The surface that the nanobody covered on its target, a regulatory LuxR family protein from the Terrabacteria group, consisted mainly of two helices and the short loop between them. It mixed exposed leucines with acidic side chains and arginines. No experimental measurements went into this work, so every structure and binding effect is a computational prediction.

Target sequence: MVTLLQGRAVDPHLAADAWAEPEPLTDRERRVLRLAGDGLSNGEIAGELHLSEGTVRNYLSEAMSKVGAPNGVAAAYRKARDRGWL

Starting nanobody: QVQLVESGGGVVQPGRSLRLSCAASGSTSSIIRMGWYRQAPGKQRELVASISVRDGYTNYADSVKGRFTISRDNSKNTMYLQMNSLKPEDTAVYYCYAIVPRGGSSGFGNNKRYWGQGTQVTVSS

Predicted starting complex, target first:
């Protein structure tokens, strides 16, 4: 058993962290990012979610930061989608 | 360039169900999201539900979650709203809408929104 756990996890500390780590986005961040990935403007997203446009901008900024996407909402959406965080 | 035609509205008793349909025609390949708004007399138009054309991601108003289901038939360019457990407060004109990107870039600026003519739903004993 111990050998299999060590053999399974080439980097046991990293692998355990990856298995235990939660999805980096909150539900609100995920919803906002999905709607942005659909092509909606911040005002349209605000209408969809009954939020202010300022609140939408804050969620998008936080989602982009958490995802680590360097160049904007479209990149953040694609990375989050590819990683299964949406 | 997009035309939307709603159908399926009517008068029903509380607790009953209705299914609304929205048929899209015209330049439908550019639609990115579709949905339903409703407007009761003396109230502002409010979102009921919406669905992404690309991946089917749905959004619902809290007041209809668990009772209403939005879906789309890609092959027929038709969107549906299944409304179960209807209540008098669901009485409204229901409008189908569709969102189309402006110009050659999607998602970056104001999109064009198309509306249907509306269909009346009345829930009354």
């Amino acid at each position: 058993m111990v050998t299999l756990l060590q053999g399974r996890a080439v980097d046991p500390h990293l692998a355990a962290d990856a298995w235990a780590e939660p999805e980096p986005l909150t539900d609100r961040e995920r919803r906002v990012l999905r709607l942005a990935g659909d092509g909606l403007s911040n005002g349209e997203i605000a209408g969809e979610l009954h939020l202010s446009e300022g609140t939408v901008r804050n969620y998008l900024s936080e989602a982009m930061s958490k995802v680590g996407a360097p160049n904007g909402v479209a990149a953040a959406y694609r990375k989050a989608r590819d990683r299964g965080w949406l | 360039q997009v035309q939307l035609v709603e159908s399926g509205g009517g008068v029903v008793q509380p607790g009953r169900s209705l299914r609304l349909s929205c048929a899209a025609s015209g330049s439908t390949s550019s639609i990115i999201r579709m949905g339903w708004y409703r407007q009761a007399p003396g109230k502002q138009r409010e979102l009921v539900a919406s669905i992404s054309v690309r991946d089917g991601y749905t959004n619902y108003a809290d007041s209809v979650k668990g009772r209403f289901t939005i879906s789309r038939d890609n092959s027929k360019n038709t969107m549906y709203l299944q409304m179960n457990s209807l209540k008098p407060e669901d009485t409204a004109v229901y409008y189908c809408y569709a969102i189309v990107p402006r110009g050659g870039s999607s998602g970056f600026g104001n999109n064009k929104r198309y509306w249907g003519q509306g269909t009346q739903v009345t829930v009354s004993s």

Residues are numbered sequentially along each chain, without an antibody numbering scheme. At the start, binder R33 in CDR1 lay against target L35 and L40 and formed salt bridges with D38 and E48. Binder S50, N59 and Y97 also hydrogen-bonded to target E48, and S52 to target D38. The rest of CDR2 reached toward the target's R34 and G37, while CDR3 met its loop and E44.

## Trial 1: G107M

The complex with the G107M variant was predicted to hold about as tightly as the starting one. In CDR3, glycine had only grazed target G39 and L40, and methionine merely brushed A36 and A74. The added hydrophobic side chain apparently found little to bury itself against, and it was not kept.

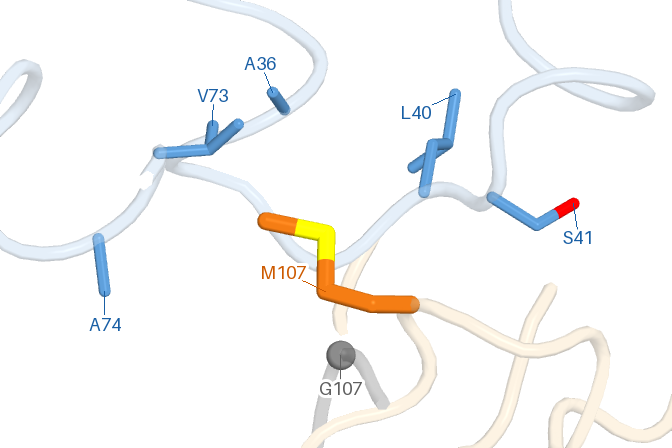
G107M near target A36, L40, S41, V73 and A74, with the old binder laid onto the new pose, the old side chain gray, the new one orange and target residues blue. The close-ups each come from a single predicted structure, whose polar contacts are dashed; the text follows the consensus of the predictions, so the two can differ.

## Trial 2: D55N, Y57W and N111R

Carrying D55N, Y57W and N111R, the binder was greatly impaired in predicted binding relative to the start, and could not be placed reliably. In CDR2, D55 had formed a salt bridge with target R34, and Y57 had rested on R34 and L35. In CDR3, N111 had hydrogen-bonded to target E44 and the G39 backbone. Disturbing those polar contacts may have been costly, but no single replacement could be blamed. All were dropped.

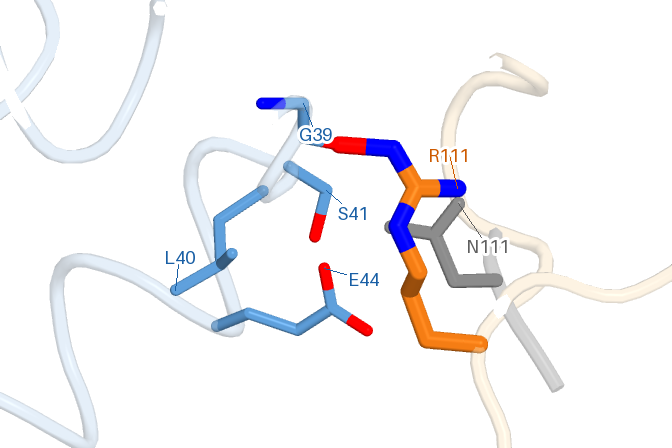
N111R with target G39, L40, S41 and E44.

## Trial 3: R54K

The R54K variant was expected to bind on par with the starting design. Lysine preserved the positive charge at this CDR2 position and the hydrogen bond to the backbone of target G37, which plausibly explains the tie. Arginine stayed.

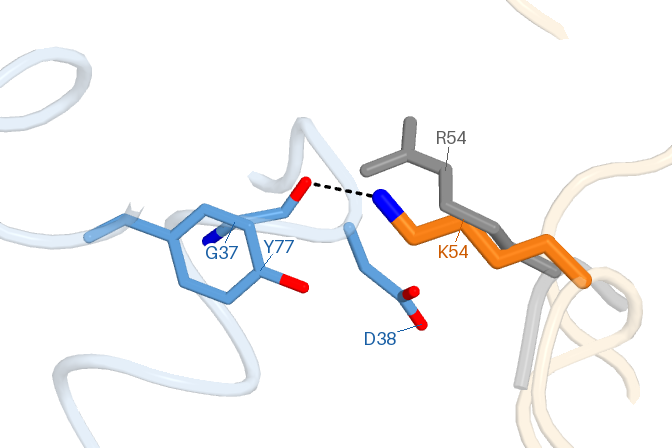
R54K with target G37, D38 and Y77.

## Trial 4: Y57W

Versus the starting design, Y57W alone bound better in the prediction. Tryptophan retained tyrosine's contacts with target R34 and L35 and extended them to R31. Its broader ring probably covered more of the leucine and the arginines' hydrocarbon stems, outweighing a lost hydrogen bond between binder N59 and target E48. This became the best design so far.

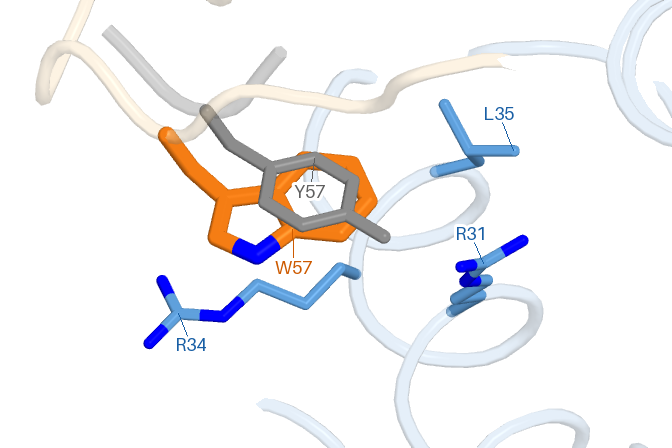
Y57W with target R31, R34 and L35.

## Trial 5: W57D

The modelled complex with W57D was much weaker than that of the best design so far. Aspartate formed a salt bridge with target R34 but gave up the ring's packing across R31, R34 and L35. Covering this patch seemed to matter more than pairing with its charge, and tryptophan remained.

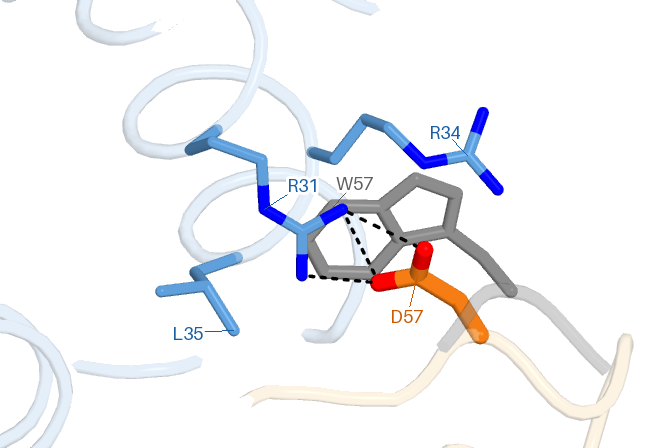
W57D with target R31, R34 and L35.

## Trial 6: N59M

With N59M in CDR2, predicted binding fell below that of the best design so far. Asparagine had made only light contact with target R31, E48 and L49, whereas methionine settled against R31, L35 and L49, and binder R113 gained a salt bridge to target E48. However, binder S50 and L47 lost their contacts with target E48, and binder R33 its packing on target L40. The local gain probably came at its neighbors' expense, and it was discarded.

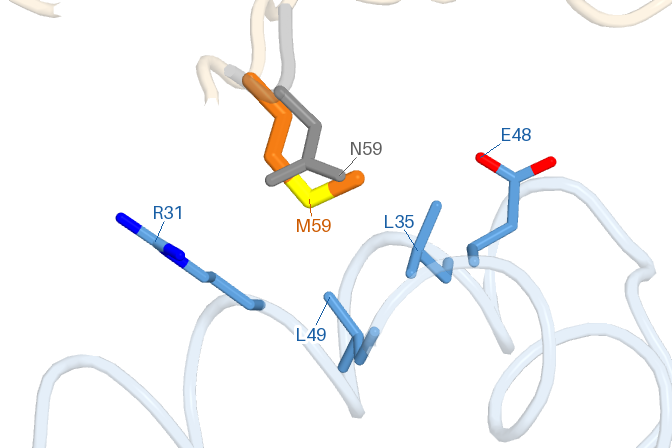
N59M with target R31, L35, E48 and L49.

## Trial 7: G109Q

The G109Q variant was predicted to match the best design so far. Glycine and glutamine at this CDR3 position both just skimmed target S41, so the added amide found no steady partner. Glycine was retained.

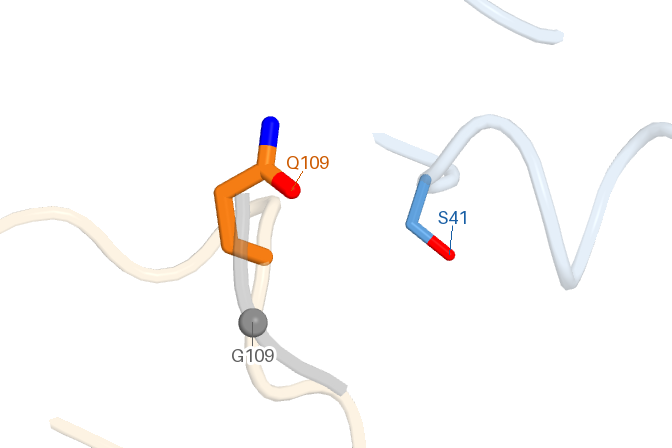
G109Q with target S41.

## Trial 8: S50K

Against the best design so far, S50K bound far worse in the computation, which gave no dependable arrangement of the complex. This CDR2 serine had hydrogen-bonded to target E48. Although lysine complements glutamate in charge, it may have been too long for a site already shared with binder R33 and Y97. It was rejected.

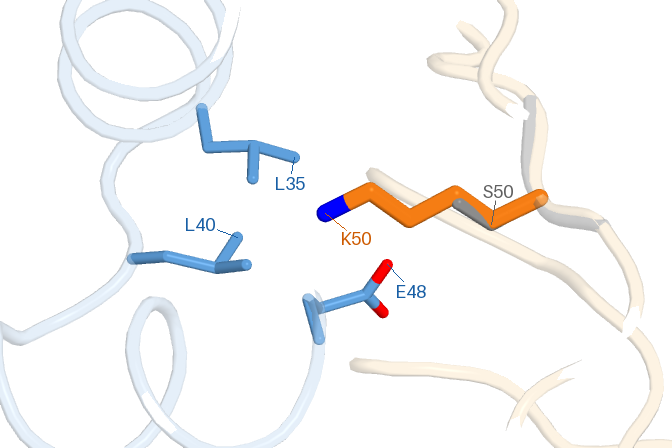
S50K laid onto the earlier design's pose, with target L35, L40 and E48.

## Trial 9: R113N

The complex with R113N was predicted to be tighter than that of the best design so far. The CDR3 arginine had hardly met target E44 despite their opposite charges, whereas asparagine hydrogen-bonded to it. Binder N59 also recovered its hydrogen bond to target E48. The shorter side chain may have fitted this edge more easily, and R113N was carried forward with Y57W.

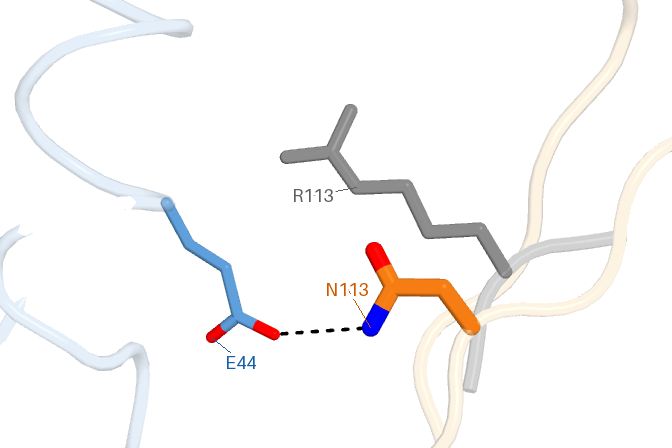
R113N with target E44.

## Trial 10: N59D

Carrying N59D, the binder was severely impaired in modelled binding relative to the best design so far. Asparagine had hydrogen-bonded to target R31 and E48. Aspartate formed a salt bridge with R31, but its side chain cannot donate a hydrogen bond and probably repelled E48. Binder R33 lost its salt bridge to target E48 and its packing on L40, and binder L47 lost its packing on E48. Asparagine stayed.

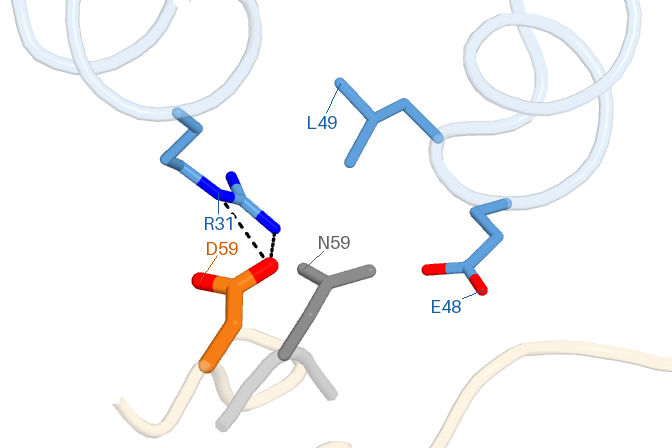
N59D with target R31, E48 and L49.

## Trial 11: I32H

The I32H variant was expected to bind much more weakly than the best design so far. Both side chains at this CDR1 position were only in glancing contact with target D38, so direct contacts did not explain the drop. Binder R33 gained packing on target D38 but lost it on L40, and binder F108 and N111 changed contacts too, suggesting a wider shift. Isoleucine was kept.

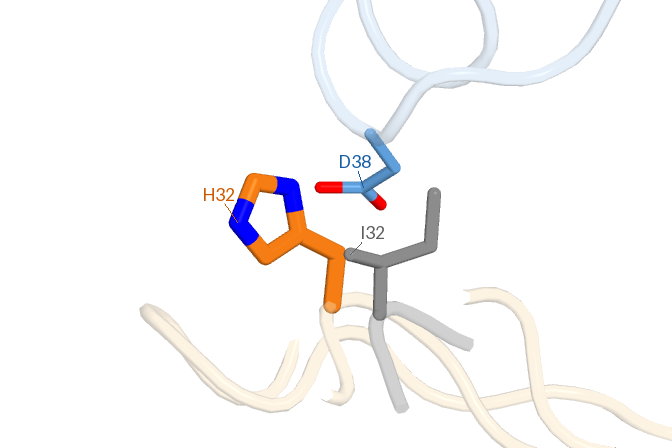
I32H with target D38.

## Trial 12: I99V, F108H and K112E

Together, the CDR3 replacements I99V, F108H and K112E bound better in the prediction than the best design so far. Valine largely withdrew from target L40 and E44, where isoleucine had packed. Phenylalanine had rested on target A36, G39 and A74, while histidine lay against G39 and S41 and hydrogen-bonded to the L40 backbone. Neither residue at binder position 112 made a lasting contact. A polar ring could suit exposed loop backbone, but no replacement was tested alone, so the credit belongs to the set. All three were carried forward.

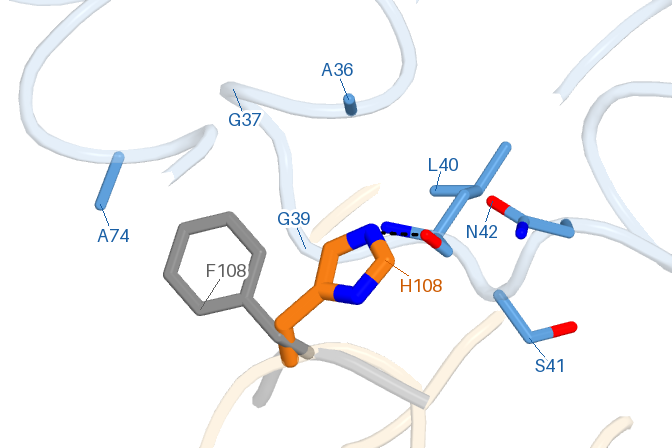
F108H with target A36, G39, L40, S41 and A74.

## Trial 13: I32W

The complex with I32W was computed to be far weaker than that of the best design so far, and its geometry was uncertain. Isoleucine had only brushed target D38 and G39. As with histidine, a ring here may have disturbed CDR1 beside R33. The replacement was dropped.

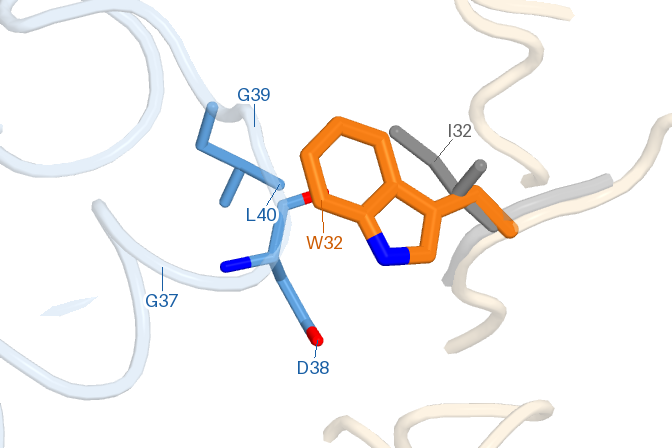
I32W laid onto the earlier design's pose, with target G37, D38, G39 and L40.

## Trial 14: S50Q, V99W and H108W

With S50Q, V99W and H108W, predicted binding fell far below that of the best design so far, and no reliable pose emerged. Larger side chains replaced the serine bonded to target E48, the valine near L40 and E44, and the histidine on the target's loop. Crowding was plausible, though its source could not be isolated. None was kept.

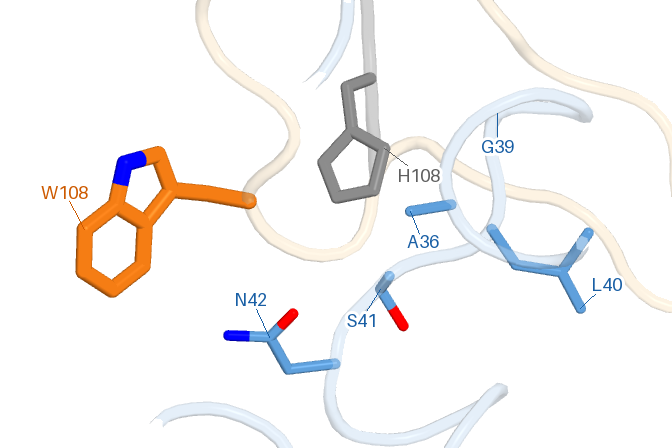
H108W laid onto the earlier design's pose, with target A36, G39, L40, S41 and N42.

## Trial 15: W57R, H108F and N113R

The variant with W57R, H108F and N113R was expected to bind much more weakly than the best design so far, and could not be positioned with confidence. It undid the replacements that had brought hydrogen bonds to target L40 and E44, and exchanged tryptophan for a positive charge where target R31 and R34 lay. Repulsion may have contributed, but the effects were inseparable. The set was discarded.

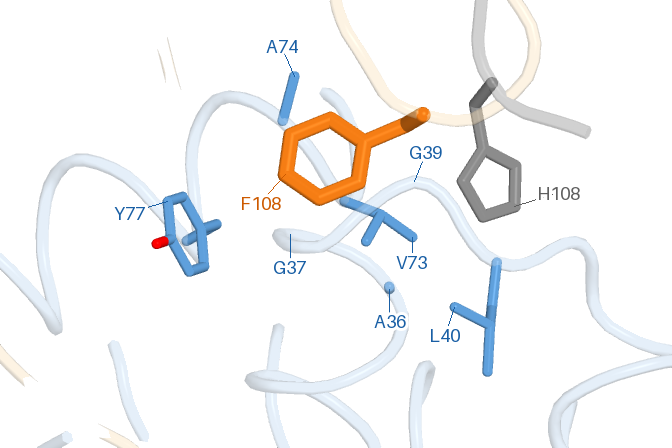
H108F with target A36, G39, L40, A74 and Y77.

## Trial 16: N113D

Versus the best design so far, N113D bound about equally well in the model. Aspartate lost the hydrogen bond to target E44 and rested against it despite their like charges, while binder N59 gained a hydrogen bond to the target's E48 backbone. The tie suggested that compact size mattered more at position 113 than that particular bond to E44. Asparagine remained.

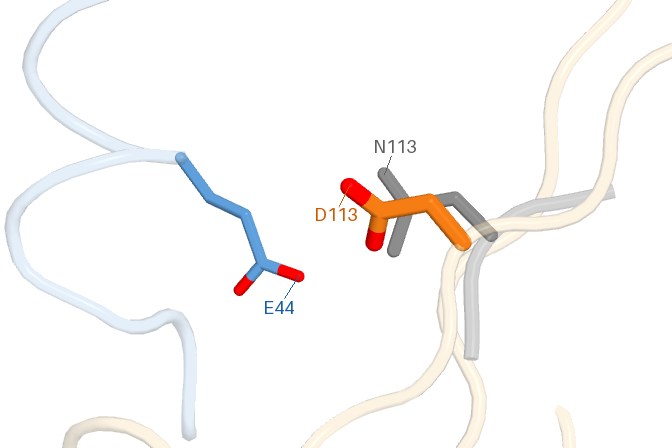
N113D with target E44.

## Trial 17: S50Y

The predicted complex with S50Y was far weaker than that of the best design so far, with no trustworthy placement. Tyrosine offers a hydroxyl like the one serine presented to target E48, but on a long, rigid ring. As with lysine, lack of room was a likely cause, and serine stayed.

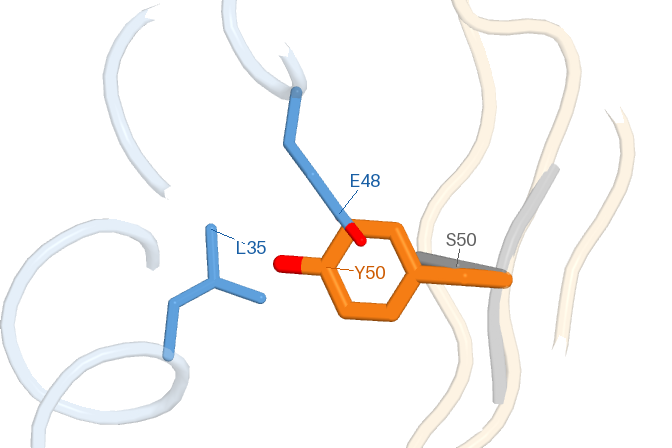
S50Y laid onto the earlier design's pose, with target L35 and E48.

## Trial 18: R33Y, S50H and N59Q

Carrying R33Y, S50H and N59Q, the binder was heavily impaired in computed binding relative to the best design so far, and its pose was unresolved. All three original residues had engaged target E48, with R33 also reaching target D38, L35 and L40, and N59 reaching R31. Disrupting this network probably caused the loss, although the individual shares were unknown. The replacements were not adopted.

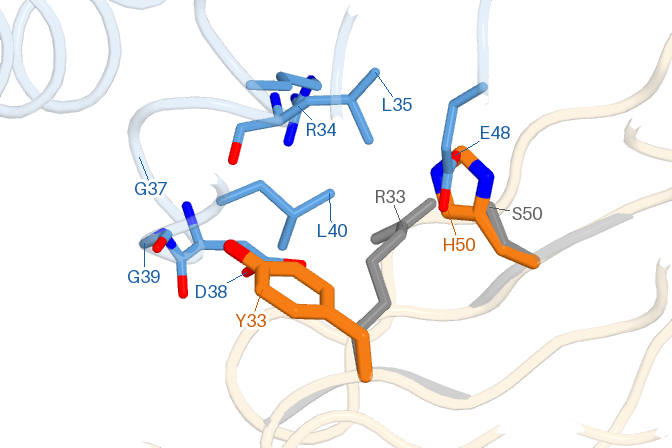
R33Y and S50H laid onto the earlier design's pose, with target L35, D38, L40 and E48.

## The final design

The best design overall came from trial 12 and carried Y57W, I99V, F108H, K112E and R113N. It was predicted to bind far better than the start, with a confidently modelled interface.

Final nanobody: QVQLVESGGGVVQPGRSLRLSCAASGSTSSIIRMGWYRQAPGKQRELVASISVRDGWTNYADSVKGRFTISRDNSKNTMYLQMNSLKPEDTAVYYCYAVVPRGGSSGHGNNENYWGQGTQVTVSS

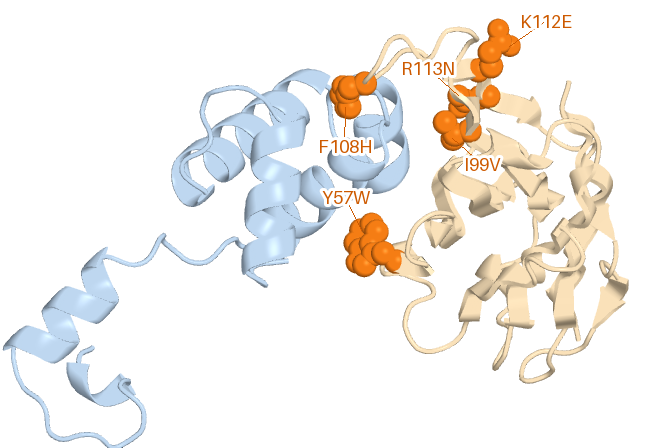
The whole final complex, with the target pale blue, the binder pale orange and side chains that differ from the start as orange spheres.

## What this target wants

The predictions favored an intact polar network around target E48 and D38. Binder R33 bridged both acids while lying on target L35 and L40, supported by S50, N59 and Y97 at E48 and by S52 and R54 at D38. Position 50 did best as a small serine, and position 59 as a neutral amide able to bond with both target R31 and E48.

Over target R31, R34 and L35, the models preferred a broad aromatic ring at binder position 57, with D55 supplying the salt bridge to R34. Along the target's loop and E44, they favored N111 and a short polar residue at 113, plus H108 in combination with V99 and E112. The replacements tried at binder positions 54, 107 and 109 made little difference.

The predictions argued against bulk at binder position 50, rings at 32, and aspartate at 57 or 59. A new salt bridge or hydrophobic contact did not pay when it came with the loss of tryptophan's packing or a loosened hold on target E48.